Designing a minibinder against a Salmonella replication protein

The starting design is a 78-residue minibinder with three helices, and it has no settled position on its target, a Salmonella replication protein (possibly just one domain of it). Every structure and outcome here is a computer prediction, not something measured at the bench.

Target sequence: ELSGREVRVLNAIIRLTYGWSKKSDRIANSLIADKTTLKVKHVSAAVLSLAYRNIIILRRIGQTRYIGINTNLDKWAYSKPHCS

Starting design: MSKEEKKEIHNEFLDFIDEMLDATEKLSEKNRKRMLKIIINILQIMDDMEKNKMSPEEQREFYEKFKKEFKRFLENDA

Each mutant is compared with the parent, meaning the best design so far. Substitutions are always in the binder, and target residues are identified as such.

The first mutant, D18Q/E50L, removes an acid from each of the first two helices, neither with a defined partner. It is predicted to make no real difference. The binder still finds no reliable pose, and the starting design remains the parent.

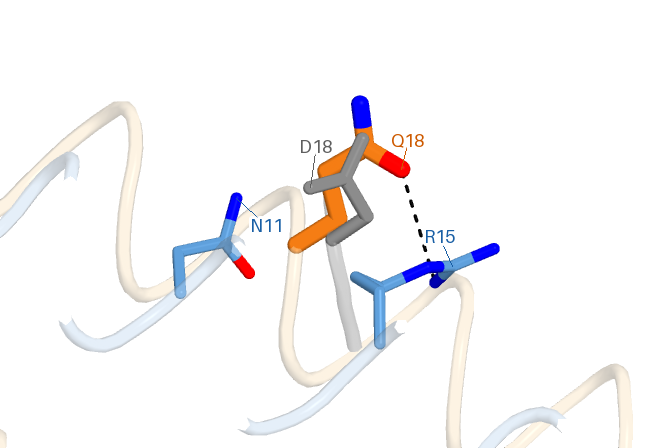
D18Q near target Asn11 and Arg15, with the old side chain in gray, the new one in orange and target residues in blue. Here and below, any dashes link polar atoms that lie close in one sampled model; the discussion ignores those that don't recur across predictions.

T24Y/Q44K replaces two polar residues, also without known contacts. It comes out ahead in the prediction and becomes the parent. The binder now docks, with Tyr24 against target Leu2 and Val7, and Lys44 against target Thr71. The aromatic ring plausibly gives helix 1 a hydrophobic foothold, though neither substitution is tested alone.

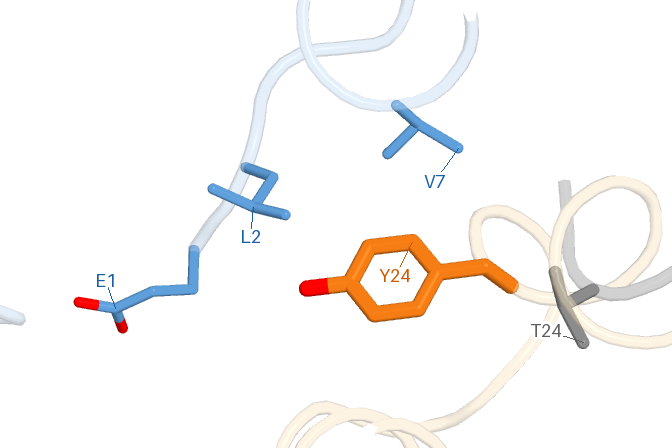
T24Y with target Glu1, Leu2 and Val7.

In D18S/I40T/L43F/K51W, the outgoing Asp18 hydrogen-bonds to target Asn11, and Lys51 sits near the like-charged target Lys23. Ile40 touches target Thr71 and Trp76, while Leu43 touches target Ile14, Tyr18 and Ile69. Predicted affinity is far lower, and the mutant is dropped. No dependable pose survives. A smaller, polar residue at 40 and a bulkier one at 43 may spoil the hydrophobic fit.

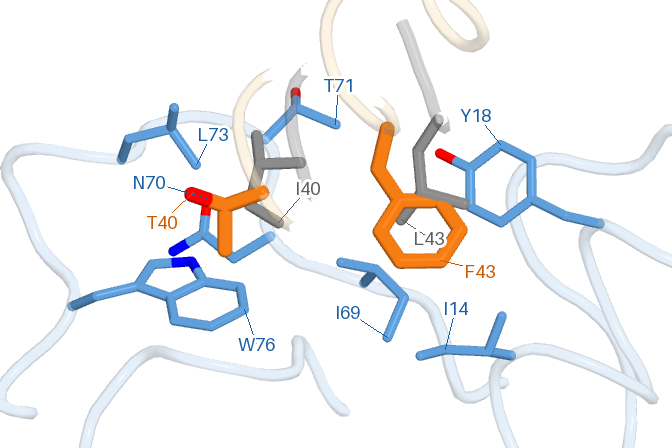
I40T and L43F with target Ile14, Tyr18, Ile69, Thr71 and Trp76.

D15E/L21R/K44R/D47H alters two salt bridges, Asp15 to target Arg15 and Asp47 to target Lys23. It also replaces Leu21, which lies on target Val7 and Asn11, and Lys44, on target Thr71. The set is predicted to be harmful and is not kept. The binder shifts, neither replacement restores its salt bridge, and Arg21 loses target Val7. Lost charge pairing and a charge on a nonpolar patch could both contribute.

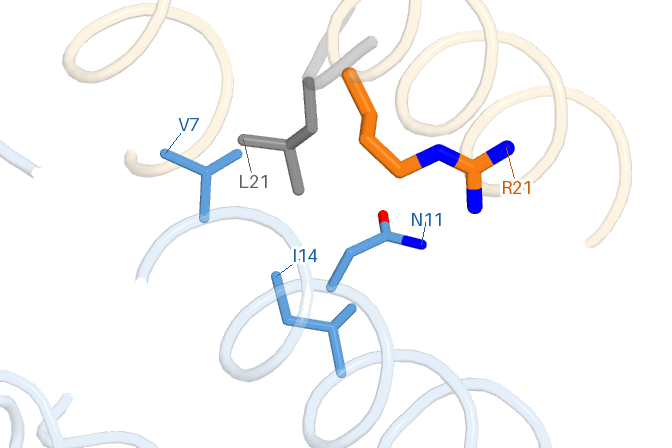
L21R with target Val7, Asn11 and Ile14.

H10R/K33R changes His10, which hydrogen-bonds to the backbone of target Tyr18, and Lys33, which has no regular partner. Predicted affinity is about the same, so the parent stays. Arg10 bonds to target Ser21 instead, apparently an even trade, and Arg33 only grazes target Glu1.

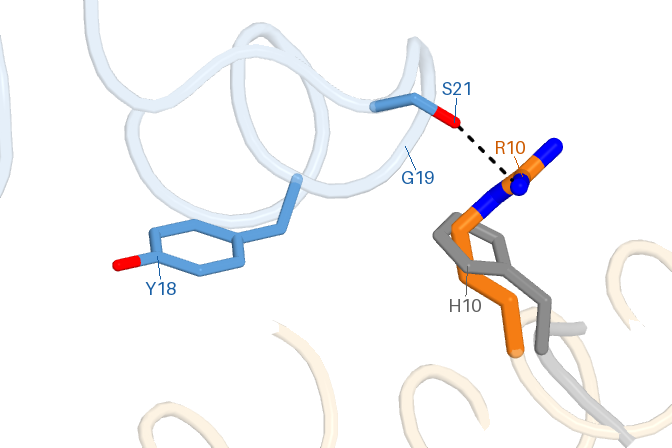
H10R with target Tyr18, Gly19 and Ser21.

N11E/K33R involves two residues that make no lasting contact with the target. The pair is predicted to be harmless but is not adopted. Glu11 forms a salt bridge with target Arg15, and Arg33 brushes target Tyr78. Since Asp15 already pairs with that arginine, another acid may add little.

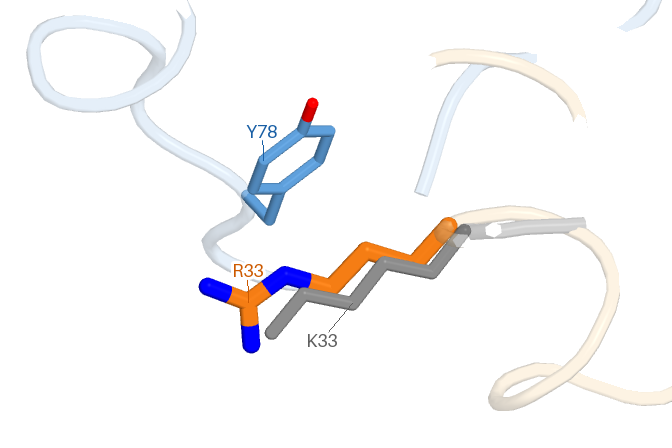
K33R with target Tyr78.

E25R/K44E reverses two charges, at Glu25 beside target Gly4 and Lys44 beside target Thr71. The prediction is essentially unchanged, as is the parent. Arg25 bonds to the backbone of target Leu2, while Glu44 hardly reaches target Thr71. Unless the effects cancel, this suggests that Tyr24 mattered more than Lys44 for the initial docking.

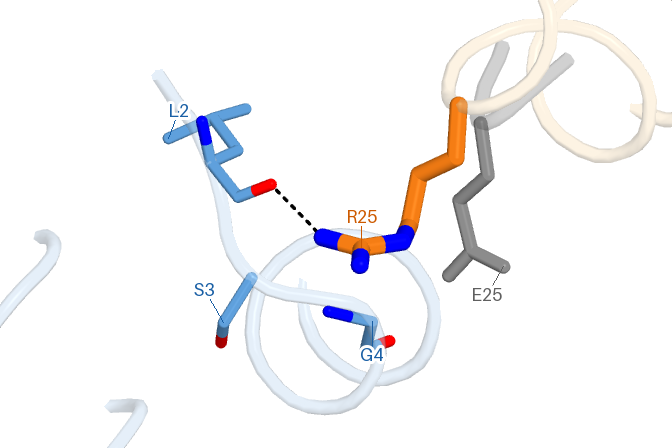
E25R with target Leu2, Ser3 and Gly4.

In L36F/M46I/E50D/Q59L, the original Leu36 rests on target Leu2 and Trp76, Met46 touches target Tyr18, and Glu50 hydrogen-bonds to target Ser21. Gln59, in helix 3, has no steady target contact. Predicted affinity is higher, and all four substitutions carry forward. Phe36 adds target Leu10 to its neighbors, Asp50 keeps the hydrogen bond, and Ile46 largely withdraws. Fuller packing by the ring is the likeliest explanation, although it is not isolated.

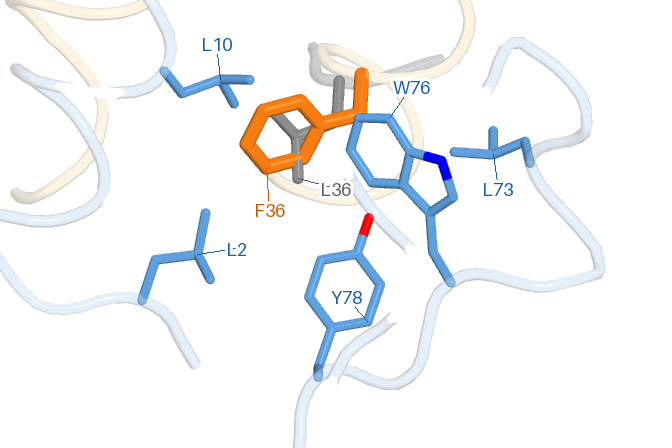
L36F with target Leu2, Leu10, Leu73, Trp76 and Tyr78.

L21F/K33R/I39V/D47E replaces Leu21 on target Val7 and Asn11, Lys33 now on target Tyr78, Ile39 at the edge of target Ile14, and Asp47 paired with target Lys23. The combination is predicted to be helpful, making it the new parent. Phe21 additionally covers target Leu10 and Ile14, and Arg33 pairs with target Glu1. Glu47 keeps the salt bridge and also hydrogen-bonds to target Tyr18, while binder Asp18 gains a salt bridge to target Arg15. The benefit may be spread across these contacts.

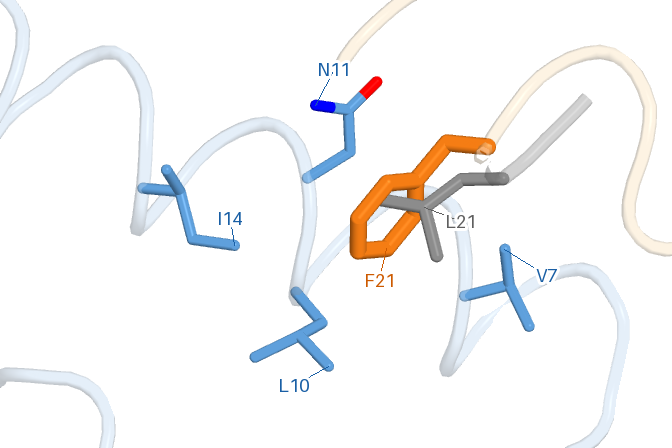
L21F with target Val7, Leu10, Asn11 and Ile14.

F21Y/D50F adds a hydroxyl to the ring covering target Val7, Leu10, Asn11 and Ile14, and replaces an aspartate now only just touching target Ser21. This mutant falls far behind in the prediction and is discarded. Tyr21 loses target Ile14, and Phe50 lies against target Ser21. The modest contact changes do not explain so large a drop, but a hydroxyl on a nonpolar patch or a ring beside a polar loop could be costly.

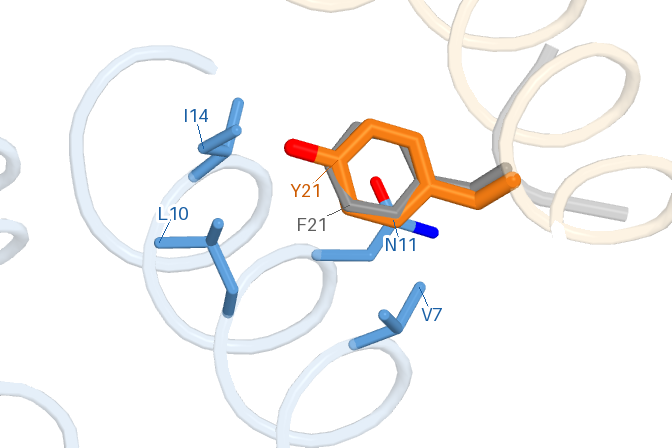
F21Y with target Val7, Leu10, Asn11 and Ile14.

D18Q/Y24T/V39A/L43A removes Asp18's bonds to target Asn11 and Arg15, along with Tyr24's hold on target Val7 and the Leu2 backbone. It also trims Val39, near target Ile14, and Leu43, on target Ile14, Tyr18 and Ile69. The prediction rates this as very harmful, so the parent stands. The binder no longer docks reliably, probably because several anchors disappear together.

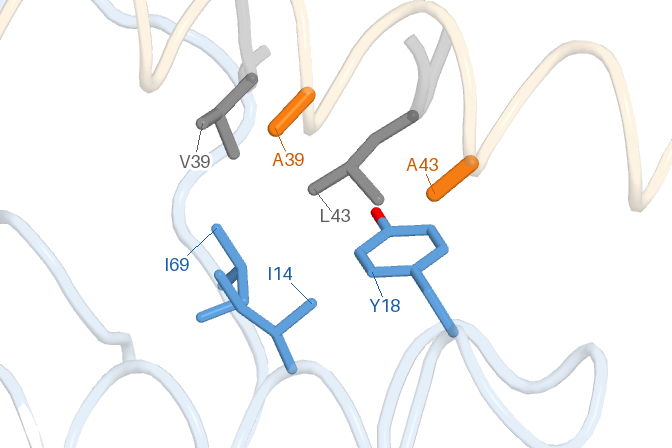
L43A and V39A with target Ile14, Tyr18 and Ile69.

D15N/F21L/F36L/F62L neutralizes a partner of target Arg15 and replaces three rings: Phe21 on the patch around target Val7, Phe36 on target Leu2 and Trp76, and Phe62, which has no steady target contact. Predicted affinity is lower, and none of this is retained. Both salt bridges to target Arg15 vanish, although Asn15 hydrogen-bonds to it. Leu21 loses target Leu10 and Ile14, and Leu36 loses target Leu2. Weaker charge pairing and thinner packing are both plausible causes.

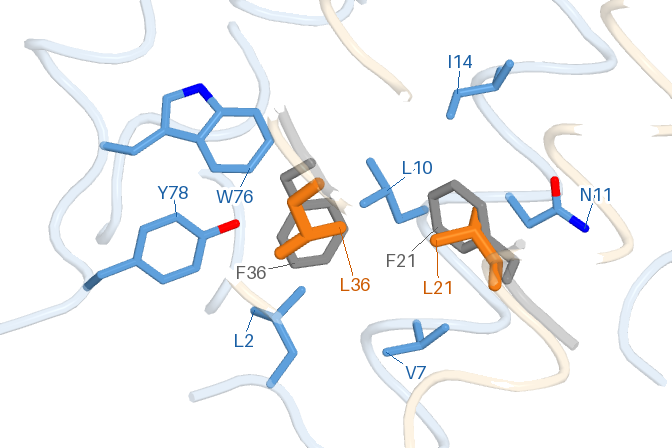
F21L and F36L with target Leu2, Val7, Leu10, Ile14 and Trp76.

F21M/F36Y/I40L/I46R changes the same two interface rings, plus Ile40 on target Ile69, Thr71 and Trp76, and Ile46 at the fringe of target Tyr18. It comes out far behind in the prediction and is set aside. Met21 retains only target Asn11, Tyr36 keeps the old neighbors, and Leu40 leaves target Ile69 and Thr71 for Leu73. Arg46 bonds to target Ser21, but Glu47 loses its salt bridge. Side-chain shape seems to matter here as well as hydrophobicity.

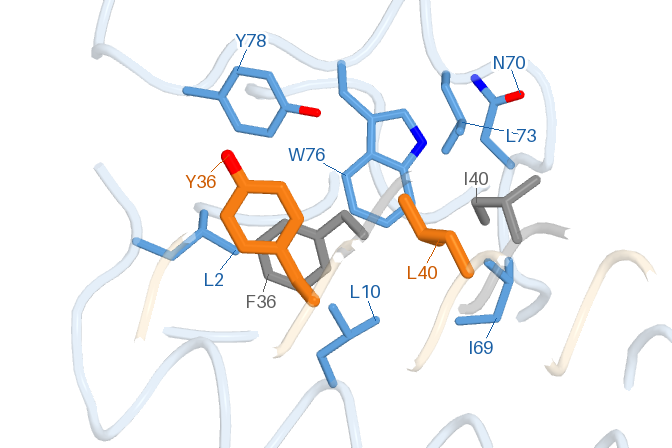
F36Y and I40L with target Leu2, Leu10, Ile69, Leu73 and Trp76.

L14D/F36I/V39T/I46T replaces Leu14 on target Tyr18, Phe36 on target Leu2 and Trp76, and the lightly engaged Val39 and Ile46. Predicted affinity drops sharply, and the parent is retained. No stable pose emerges. Three nonpolar side chains become polar and a ring is lost, which probably erodes the binding face and may weaken the helices.

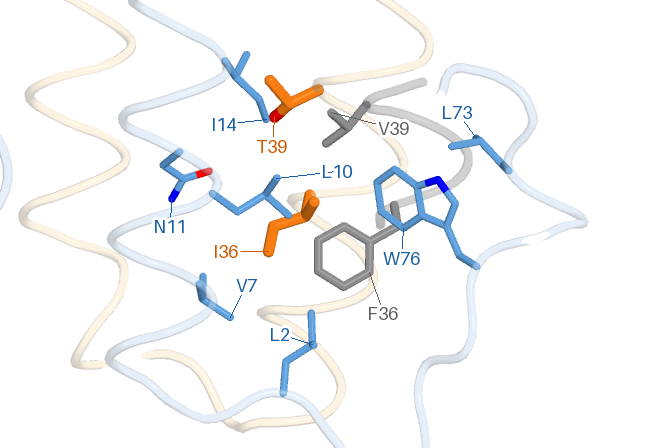
F36I and V39T with target Leu2, Leu10, Ile14 and Trp76.

H10R/E25N changes His10, which touches target Gly19 and bonds to the target Tyr18 backbone, and Glu25, now without a steady partner. The pair comes out ahead in the prediction and is carried forward. Arg10 keeps target Gly19 and bonds to target Ser21, and binder Leu14 gains target Arg15. Asn25 makes no lasting contact. H10R was in a neutral mutant earlier, so the gain may depend on the newer background or on removing Glu25; the contacts do not settle it.

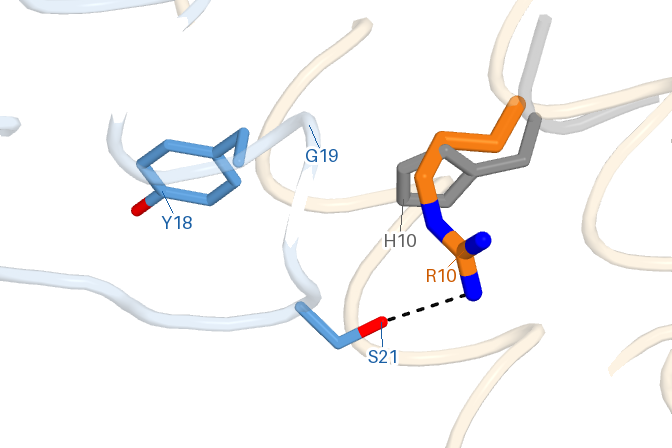
H10R with target Tyr18, Gly19 and Ser21.

F21L/R33S shrinks Phe21, on target Val7, Leu10, Asn11 and Ile14, and Arg33, now on target Tyr78. It is predicted to be harmless, and the parent stays. Leu21 keeps only target Val7 and Asn11, Ser33 makes glancing contacts, and Tyr24 regains packing against target Leu2. The ring at 21 therefore seems dispensable here, which points to the other substitutions behind the D15N/F21L/F36L/F62L loss.

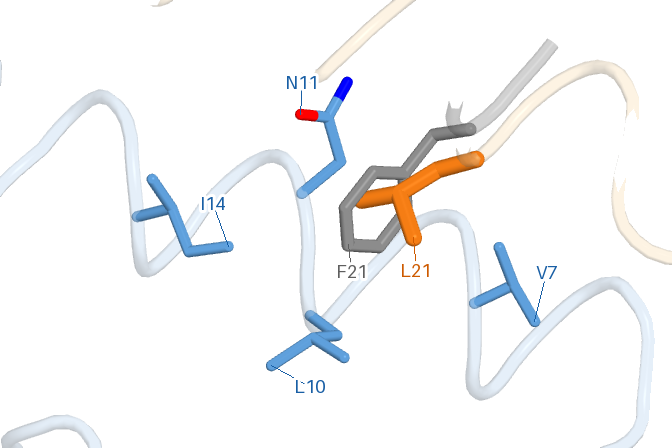
F21L with target Val7, Leu10, Asn11 and Ile14.

The best design overall is the H10R/E25N mutant, which inherits T24Y/Q44K, L36F/M46I/E50D/Q59L and L21F/K33R/I39V/D47E. It is far ahead of the start in the prediction and has a well-defined modelled interface.

Final design: MSKEEKKEIRNEFLDFIDEMFDAYNKLSEKNRRRMFKIVINILKIIEDMDKNKMSPEELREFYEKFKKEFKRFLENDA

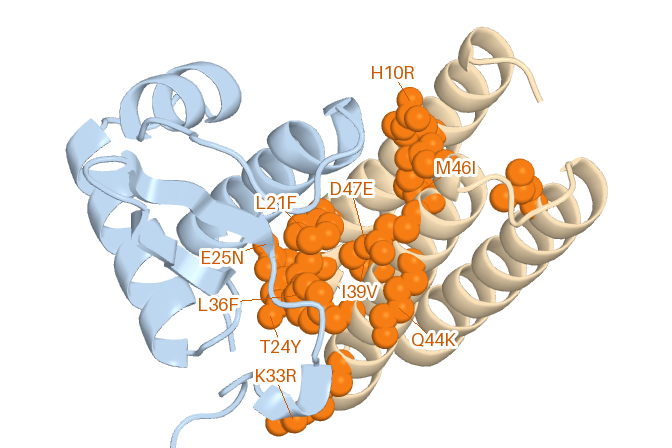
The final complex, with the target in pale blue, the binder in pale orange and side chains that differ from the start as orange spheres.

The predictions favor a hydrophobic face built from helices 1 and 2. On helix 1, this means Tyr24 at target Leu2 and Val7, phenylalanine or leucine at 21 over target Val7, and Leu14 on target Tyr18. On helix 2, it means Phe36 against target Leu2, Trp76 and Tyr78, Ile40 on target Ile69 and Thr71, and Leu43 among target Ile14, Tyr18 and Ile69.

Around that face, the favored designs place acids at 15 and 18 for target Arg15, and at 47 for target Lys23. Arg10 and Asp50 hydrogen-bond to target Ser21, while positions 25, 33 and 44 appear tolerant. The predictions disfavor making the central nonpolar residues smaller or more polar, apart from leucine at 21. They also disfavor reshaping 40 or 43, neutralizing the paired acids, and putting a ring at 50. Every mutant combines substitutions, so these single-position preferences remain inferences.